The target is a bacterial thioredoxin-dependent peroxiredoxin.

Target sequence: MVRWYMPIEFTLPDQDGNPVSTARYRGRRLIVFFYPAAMTAGCTAEACDFRDNYSSLQVAGYDLVGISPDPPARNKKFQDKEGLPFPLLSDQDHKVAELFGAWGPKMRYGKESTGLIRSTFVLGPDGEVEREYRKVKAKGHVARLTAEVGV

Starting minibinder sequence: SRITKEERKEWKEVAKEFKRKYEKAKKDPKYQFSKKEKREFRRKHRRARRLVKKGAEFMDVEAAFLRVYLHMMYMFKKRGKKFFDYFFSQ

Modelled complex:
């Protein structure tokens, strides 16, 4: 039977090179946040805000993954440096970002370029997108998200 | 990889269901979609159907339908409604 809903499916290597699939998160909500580059000030602030709210999110039924174009080794350094308790997934060919429309034109230093657009999505227990936040600023984003999902 | 013959049939049914739900909501005075919103639905839906018809890569087809889904979600959210509840409710 063709499904009449849109469960999102992907698999990417985590910071240790191990495959992480959306199938792992069935039955729980999954926050997927795209960050442009590991260990930059904005990405660090956002990731640390997620870290600081991680327990509350998990108790409320939300799991969390970060996705960036960084290779696993760089994501591993980021995770270790900041004590991040959630997987950091490597989307080096940006295909998962393209799937979500989180890869595209952006203004950088007054010029248009192509790259990862800071975005966050909440997937429901069956894998459908329930919420999207596009072109977010790192500052204040997690606080808004947690308030909107009632955490 | 490219969508299989079976997947192409399934995606055609998904396209029909999106169209049916959209047309029903468009007729409902509660929603009153704007000209721009209607044009964007048609554009996104047509693109998704084209990719299905030509047997495109699975991830490209999936992305095209996600864009249709998200546009519907946007239009409903603007009217204080959740498309997820509308589309997946009995």
């Amino acid at each position: 039977m063709v499904r009449w809903y849109m469960p999102i499916e992907f698999t990417l290597p985590d910071q240790d090179g191990n495959p992480v699939s959306t199938a792992r998160y069935r039955g729980r909500r999954l926050i997927v946040f795209f960050y442009p580059a590991a260990m930059t000030a904005g990405c660090t602030a956002e990731a640390c805000d997620f870290r600081d709210n991680y327990s509350s999110l998990q108790v409320a039924g939300y799991d969390l993954v970060g996705i960036s174009p960084d290779p696993p080794a760089r994501n591993k350094k980021f995770q270790d440096k900041e004590g991040l308790p959630f997987p950091l997934l490597s989307d080096q060919d940006h295909k998962v970002a393209e799937l979500f429309g989180a890869w595209g034109p952006k203004m950088r230093y007054g010029k248009e370029s192509t790259g990862l657009i800071r975005s966050t999505f909440v997937l429901g227990p069956d894998g459908e997108v329930e919420r999207e936040y596009r072109k977010v600023k790192a500052k204040g984003h997690v606080a808004r998200l947690t308030a909107e999902v009632g955490v | 990889s490219r969508i299989t013959k079976e997947e192409r049939k399934e995606w055609k049914e998904v396209a029909k269901e999106f169209k049916r739900k959209y047309e029903k909501a468009k007729k409902d005075p509660k929603y009153q979609f704007s000209k721009k919103e209607k044009r964007e639905f048609r554009r996104k839906h047509r693109r998704a159907r084209r990719l299905v018809k030509k047997g495109a890569e699975f991830m490209d087809v999936e992305a095209a339908f996600l864009r249709v889904y998200l546009h519907m979600m946007y239009m409903f959210k603007k009217r204080g409604k959740k498309f997820f509840d509308y589309f997946f409710s009995q």

Every structure and outcome here reflects a computed view of the interface, and none comes from a laboratory measurement.

## Candidate 1: K9M and A63Y

With K9M in helix 1 and A63Y in helix 3, the binder is predicted to bind more weakly than the starting design, which remains the incumbent. Binder K9 has no stable contact, whereas A63 rests against target L99. The candidate cannot be placed confidently on the target. A tyrosine may be too large for the space beside L99, but the two effects are not separated.

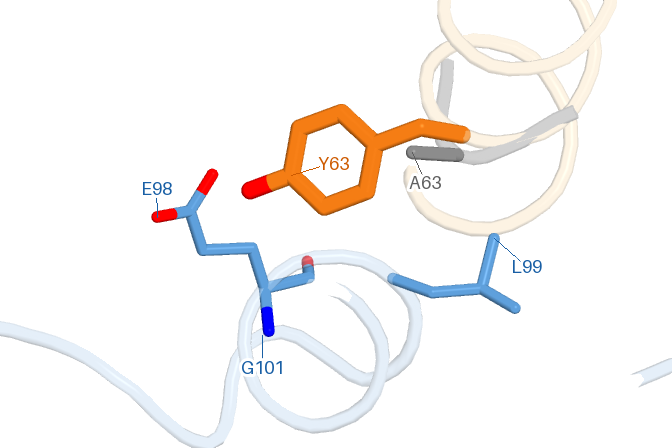
A63Y near target E98, L99 and G101, with the old side chain in gray, the new one in orange and target residues in blue. In every panel, a dashed line is a polar contact in that particular model; the discussion ignores those that don't recur across predictions.

## Candidate 2: K9T and F18L

Pairing K9T with F18L, both in helix 1, weakens predicted binding. Of the original residues, only F18 makes a steady contact, against target M6. The candidate has no reliable bound arrangement, so loss of a favorable pairing of aromatic ring and methionine is only a possible explanation.

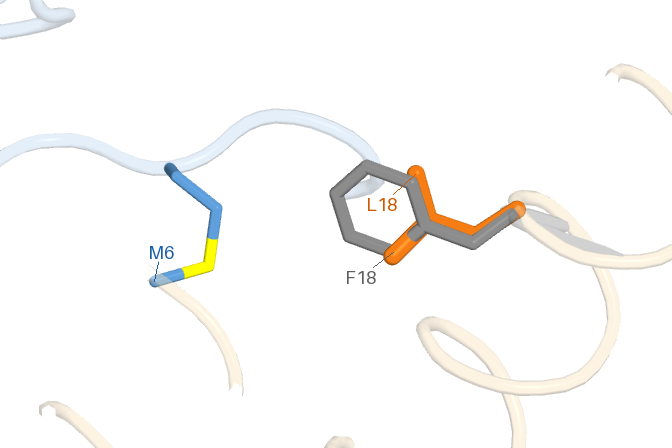
F18L beside target M6, with the candidate superimposed on the starting design's pose.

## Candidate 3: F65S and L70K

The helix 3 replacements F65S and L70K give a candidate that is predicted to bind more weakly. In the incumbent, F65 lies against target M6 and L70 against target E132. Both replacements exchange a hydrophobic side chain for a polar one, which plausibly removes useful packing, although the candidate's placement is too uncertain to show this.

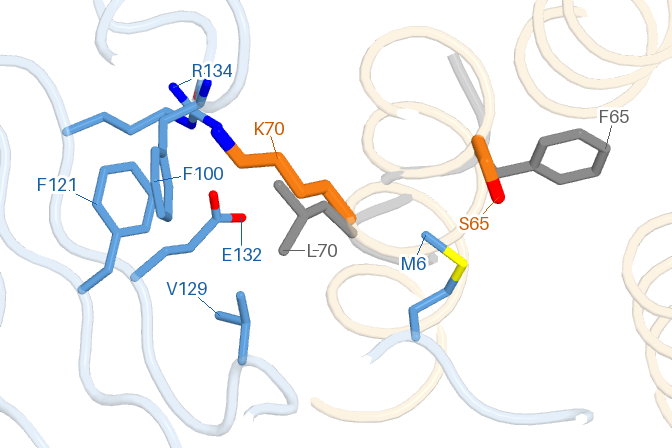
F65S and L70K, overlaid on the starting design's pose, near target M6, F100, V129 and E132.

## Candidate 4: E62Q

With E62Q alone, in helix 3, the binder is predicted to bind far more tightly, and this candidate becomes the incumbent. Glutamine preserves the hydrogen bond to the backbone of target E9 and the contact with target L99, and it also packs against E9. Binder F58 now reaches E9 too, while binder M59 loses contact with target K95. The likely benefit is removal of a negative charge beside a target glutamate, with little change in shape.

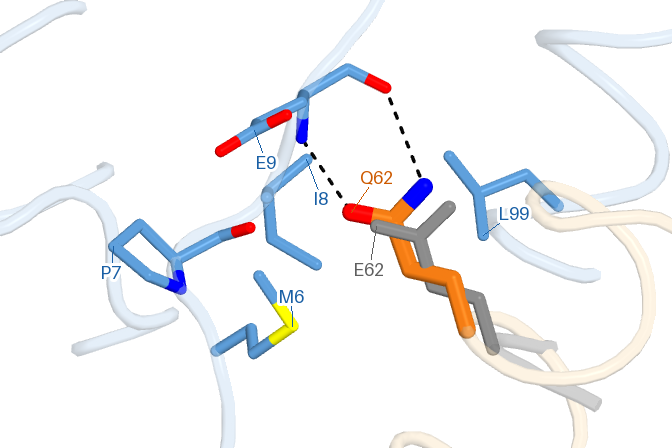
E62Q with target I8, E9 and L99.

## Candidate 5: L70F

Predicted binding is weaker when helix 3 carries L70F. The leucine touches target E132, whereas the phenylalanine meets target F100, F121 and V129. Binder L66 and M73 gain contacts, but M59 loses target V96 and A63 loses target L99. The larger ring may reach its hydrophobic neighbors at the cost of unseating an earlier stretch of the helix.

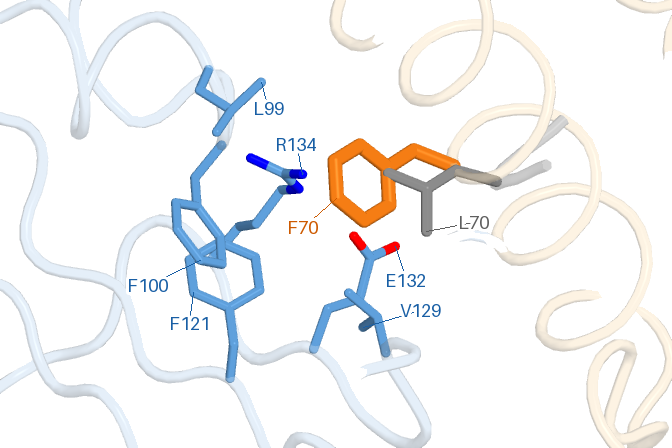
L70F among target F100, F121, V129 and E132.

## Candidate 6: F18I

The candidate carrying F18I in helix 1 is predicted to bind more weakly. In the current incumbent, F18 leans on target W4, while isoleucine finds no lasting partner. Its shorter, branched side chain probably lacks the ring's reach, a reading consistent with the earlier candidate containing F18L.

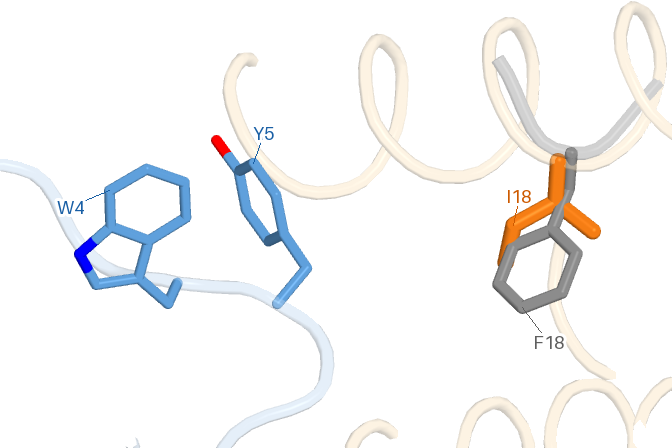
F18I near target W4 and Y5.

## Candidate 7: F88K

F88K, in helix 4, tightens predicted binding and is carried forward. Both side chains pack against target W4, and binder V14 loses its contact with that residue, so the contacts do not explain the gain. A positive charge may suit the acidic surface around target E128, although no salt bridge appears in this candidate.

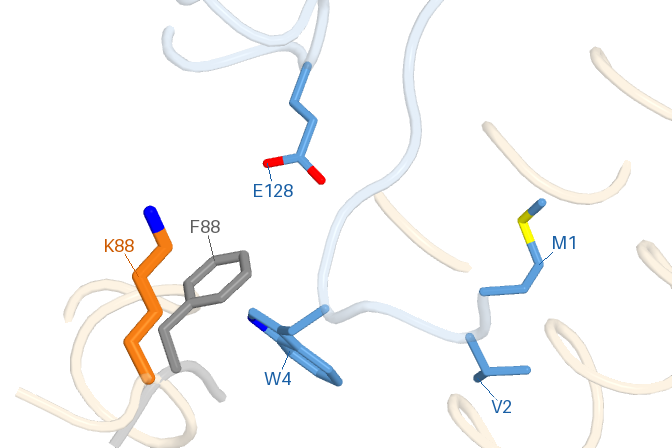
F88K with target M1, V2, W4 and E128.

## Candidate 8: Y69F and F87I

Combining Y69F in helix 3 with F87I in helix 4 makes predicted binding much weaker. Binder Y69 packs against target M6 and V129 and hydrogen-bonds to the V129 backbone. Phenylalanine, lacking the hydroxyl, gives up these interactions and touches target Y5 instead. Binder I87 retains target W4 and adds Y5, which makes position 69 the likelier cause without isolating it.

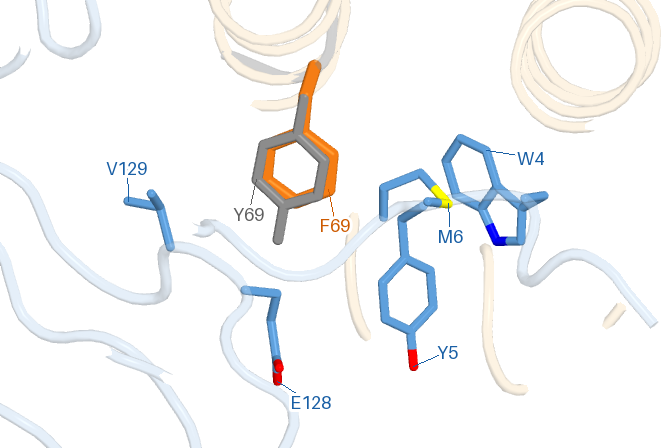
Y69F near target Y5, M6 and V129.

## Candidate 9: L66F and R67I

A binder with the adjacent helix 3 replacements L66F and R67I is predicted to bind far more weakly. The incumbent's L66 sits among target I8, L99 and F100, and its R67 hydrogen-bonds to the backbone of target E98 and L99. No dependable pose emerges for the candidate. Crowding at position 66 and isoleucine's inability to form side-chain hydrogen bonds could each contribute.

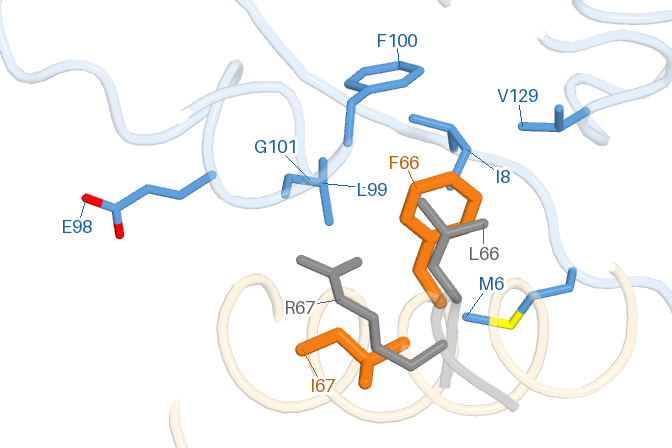
L66F and R67I with target I8, E98, L99 and F100.

## Candidate 10: R67Y and L70W

Introducing R67Y and L70W into helix 3 sharply weakens predicted binding. Binder Y67 keeps the hydrogen bond to the target E98 backbone and touches G101. Binder W70 takes over the bond to the target L99 backbone and adds F100 and F121 to the leucine's contact with V129. However, binder L66 loses target F100, and Y69 no longer packs against target M6 or V129. The bulky rings appear to gain contacts at their neighbors' expense.

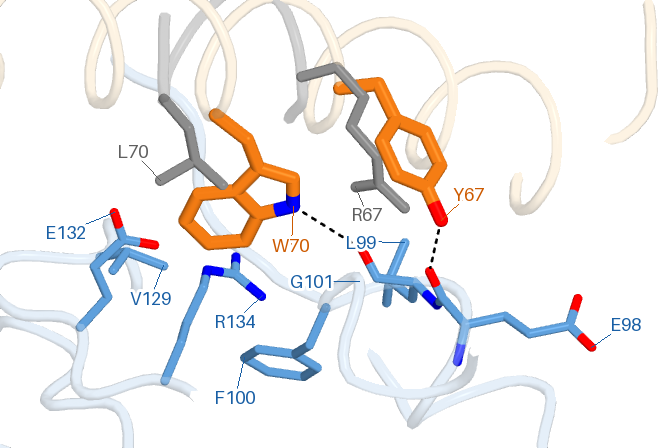
R67Y and L70W near target E98, L99, F100, G101 and V129.

## Candidate 11: F84H

With F84H in helix 4, the candidate is predicted to bind about as tightly as the incumbent, which stays in place. Histidine maintains the packing against target E128, adds a hydrogen bond to it and reaches target E130. Elsewhere, binder F18 gains target M6 and L70 loses target V129. These changes may offset one another, and position 84 seems to tolerate a polar ring.

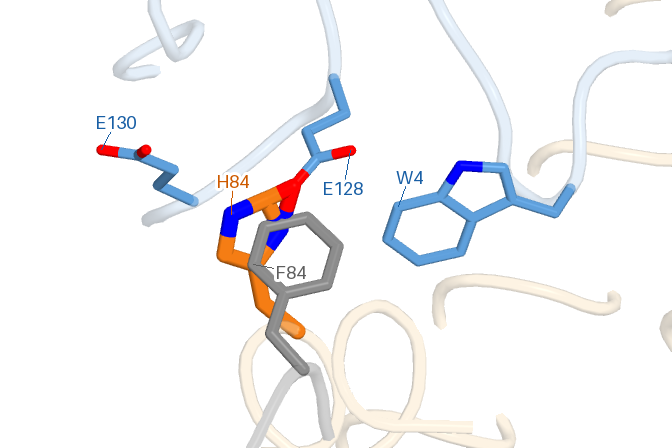
F84H beside target W4, E128 and E130.

## Candidate 12: Y69A

The single helix 3 replacement Y69A leads to far weaker predicted binding. Alanine retains neither the packing against target M6 and V129 nor the hydrogen bond to the V129 backbone. A new contact between binder Q62 and target I8 does not compensate. This candidate isolates position 69 and supports a role for the tyrosine as an anchor.

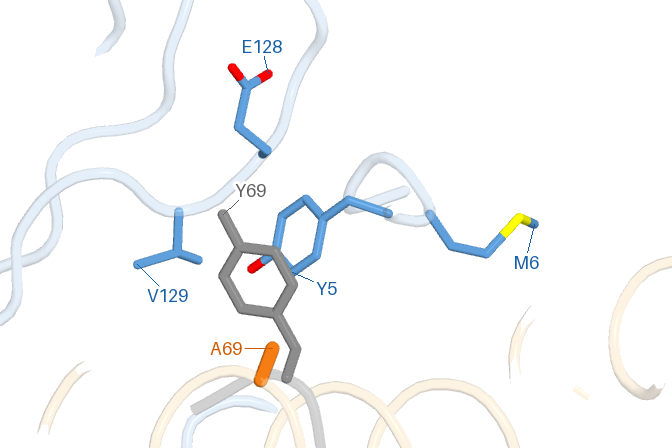
Y69A with target Y5, M6, E128 and V129.

## Candidate 13: R67F

When R67F is made alone in helix 3, the binder is predicted to bind much more weakly. The ring rests on target G101 but cannot reproduce arginine's hydrogen bonds to the backbone of target E98 and L99. Together with the isoleucine and tyrosine candidates, this suggests that the site needs a long, flexible donor able to reach both backbone groups.

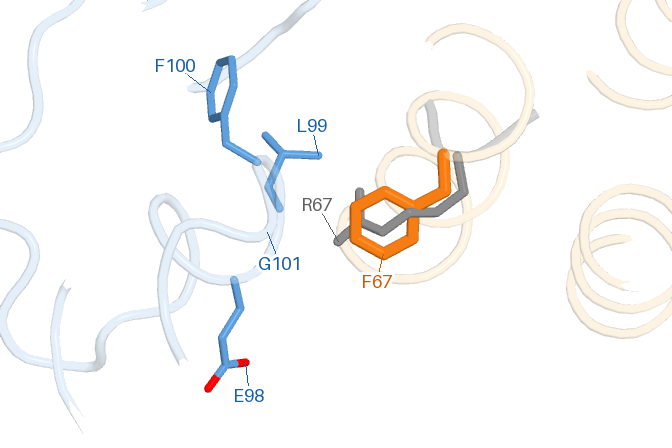
R67F next to target E98, L99, F100 and G101.

## Candidate 14: V14L and Y74R

V14L in helix 1 and Y74R in helix 3 yield a candidate predicted to bind more tightly, and both are retained. Neither original residue has a steady partner in the incumbent. Binder L14 now reaches target W4, while R74 forms a salt bridge with target E132 despite lying near the like charge of target R134. Binder M59 also regains target K95. The added packing, the charge pairing or both could account for the gain.

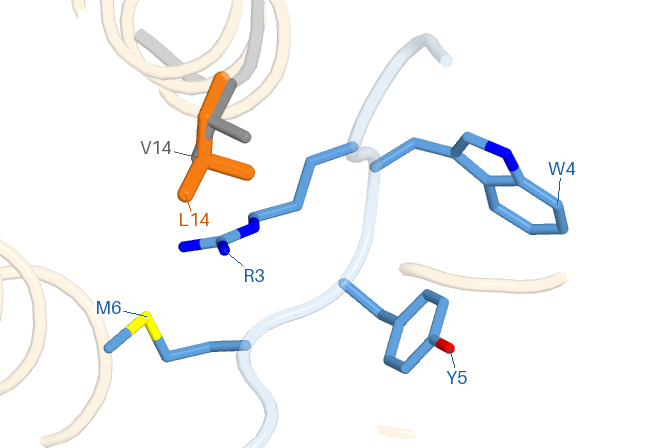
V14L near target R3, W4, Y5 and M6.

## Candidate 15: M59R

The helix 3 replacement M59R is predicted to make the binder bind more weakly. Methionine lies across target K95, V96 and L99, whereas arginine holds no stable contact, and binder L66 loses target F100. A positive charge is probably a poor match for a largely hydrophobic patch bordered by a lysine.

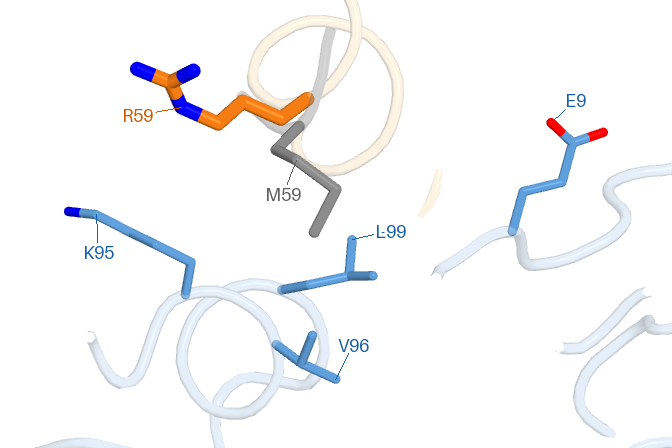
M59R with target E9, K95, V96 and L99.

## Candidate 16: F84L and F87L

Predicted binding becomes tighter with F84L and F87L in helix 4, making this candidate the incumbent. Binder position 84 shifts from target E130 to E128, and position 87 keeps target Y5 while releasing W4. The smaller side chains may let the helix settle more comfortably, but the contacts offer no clear explanation, and neither replacement is tested alone.

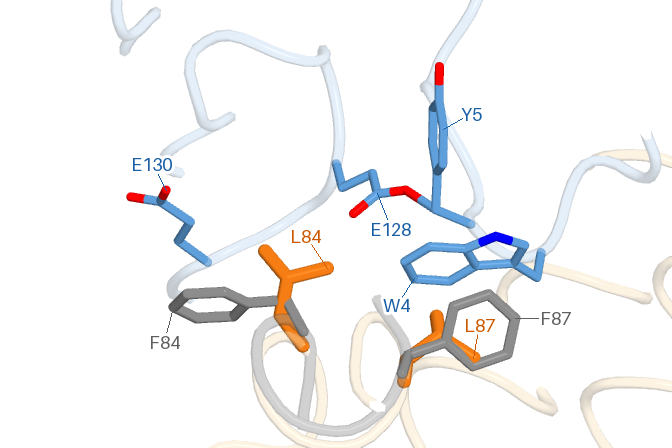
F84L and F87L near target W4, Y5, E128 and E130.

## Candidate 17: L14D and A63V

The candidate with L14D in helix 1 and A63V in helix 3 is predicted to bind far more weakly. Binder L14 touches target W4 and Y5, but aspartate keeps only W4. Valine, like alanine, meets target L99, yet binder F58, M59 and L66 lose target E9, V96 and F100, respectively. A charge against the aromatic residues may be costly, and extra bulk at position 63 may lift helix 3.

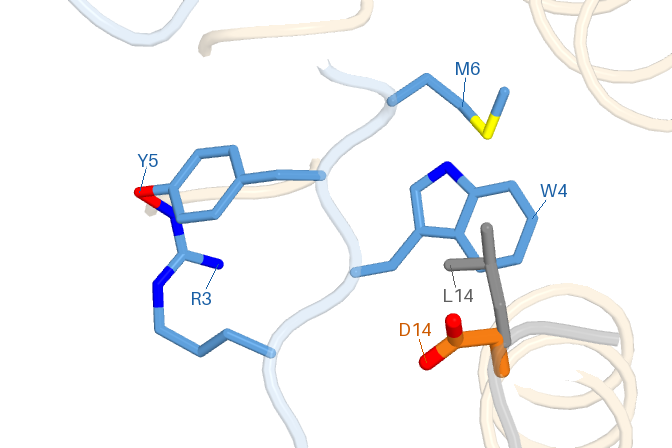
L14D beside target R3, W4, Y5 and M6.

## Candidate 18: Y69I and M73K

Together, Y69I and M73K in helix 3 weaken predicted binding. Binder I69 keeps target M6 but loses both the packing and the hydrogen bond at target V129. Binder K73 bonds to that backbone instead, giving up methionine's packing against target V129 and E132. Binder K88 also loses target Y5 and a salt bridge with target D126. The new hydrogen bond may partly stand in for the tyrosine's, which could explain a smaller penalty than in the other candidates lacking Y69.

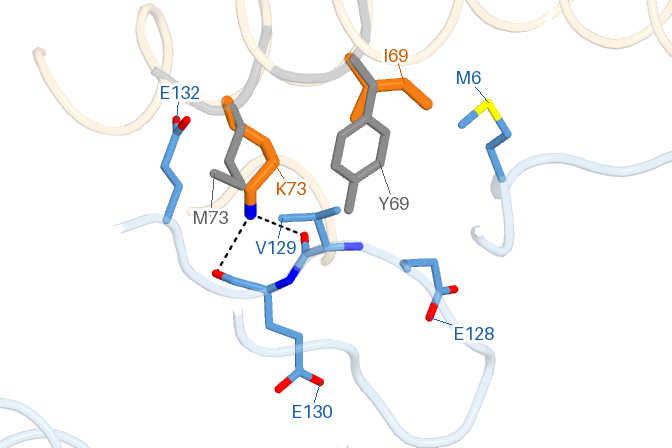
Y69I and M73K with target M6, V129 and E132.

## The resulting design

Candidate 16 is the best overall and is predicted to bind far more tightly than the starting design. It carries V14L, E62Q, Y74R, F84L, F87L and F88K, and its interface is modelled with confidence.

Final sequence: SRITKEERKEWKELAKEFKRKYEKAKKDPKYQFSKKEKREFRRKHRRARRLVKKGAEFMDVQAAFLRVYLHMMRMFKKRGKKFLDYLKSQ

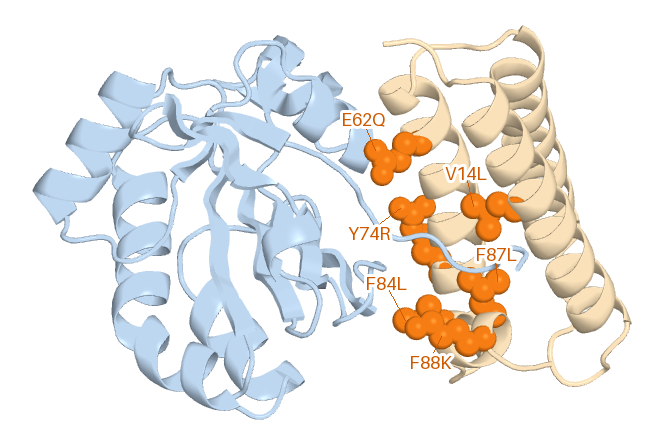
The whole final complex, with the target in pale blue, the binder in pale orange and side chains that differ from the start as orange spheres.

## What the target wants from a binder

The predictions favor an interface centered on binder helix 3, with side chains that hydrogen-bond to the target backbone: Q62 to E9, R67 to E98 and L99, and Y69 to V129. Single replacements give strong support for a neutral amide at 62, arginine at 67 and tyrosine at 69. Around them, the favored side chains are hydrophobic and modest in size, with binder M59 on target V96 and L99, a small A63 on L99, L66 among M6, I8, L99 and F100, and L70 on V129.

Target W4, Y5 and M6 are best served by nonpolar partners, including binder L14, F18, F65 and L87. Along the target's acidic edge, the predictions favor positive residues, with binder K88 pairing with D126 and E128 in the final model and R74 with E132. The gains involving L14, R74, L84 and L87 come only from paired replacements.

The predictions argue against an acid at binder position 62, arginine at 59, larger rings at 70, and loss of F18, R67 or Y69. Paired replacements also cast doubt on an acid at 14, added bulk at 63 or 66, and polar residues at 65 or 70. New contacts are favored only when the backbone hydrogen bonds and the packing around them stay largely intact.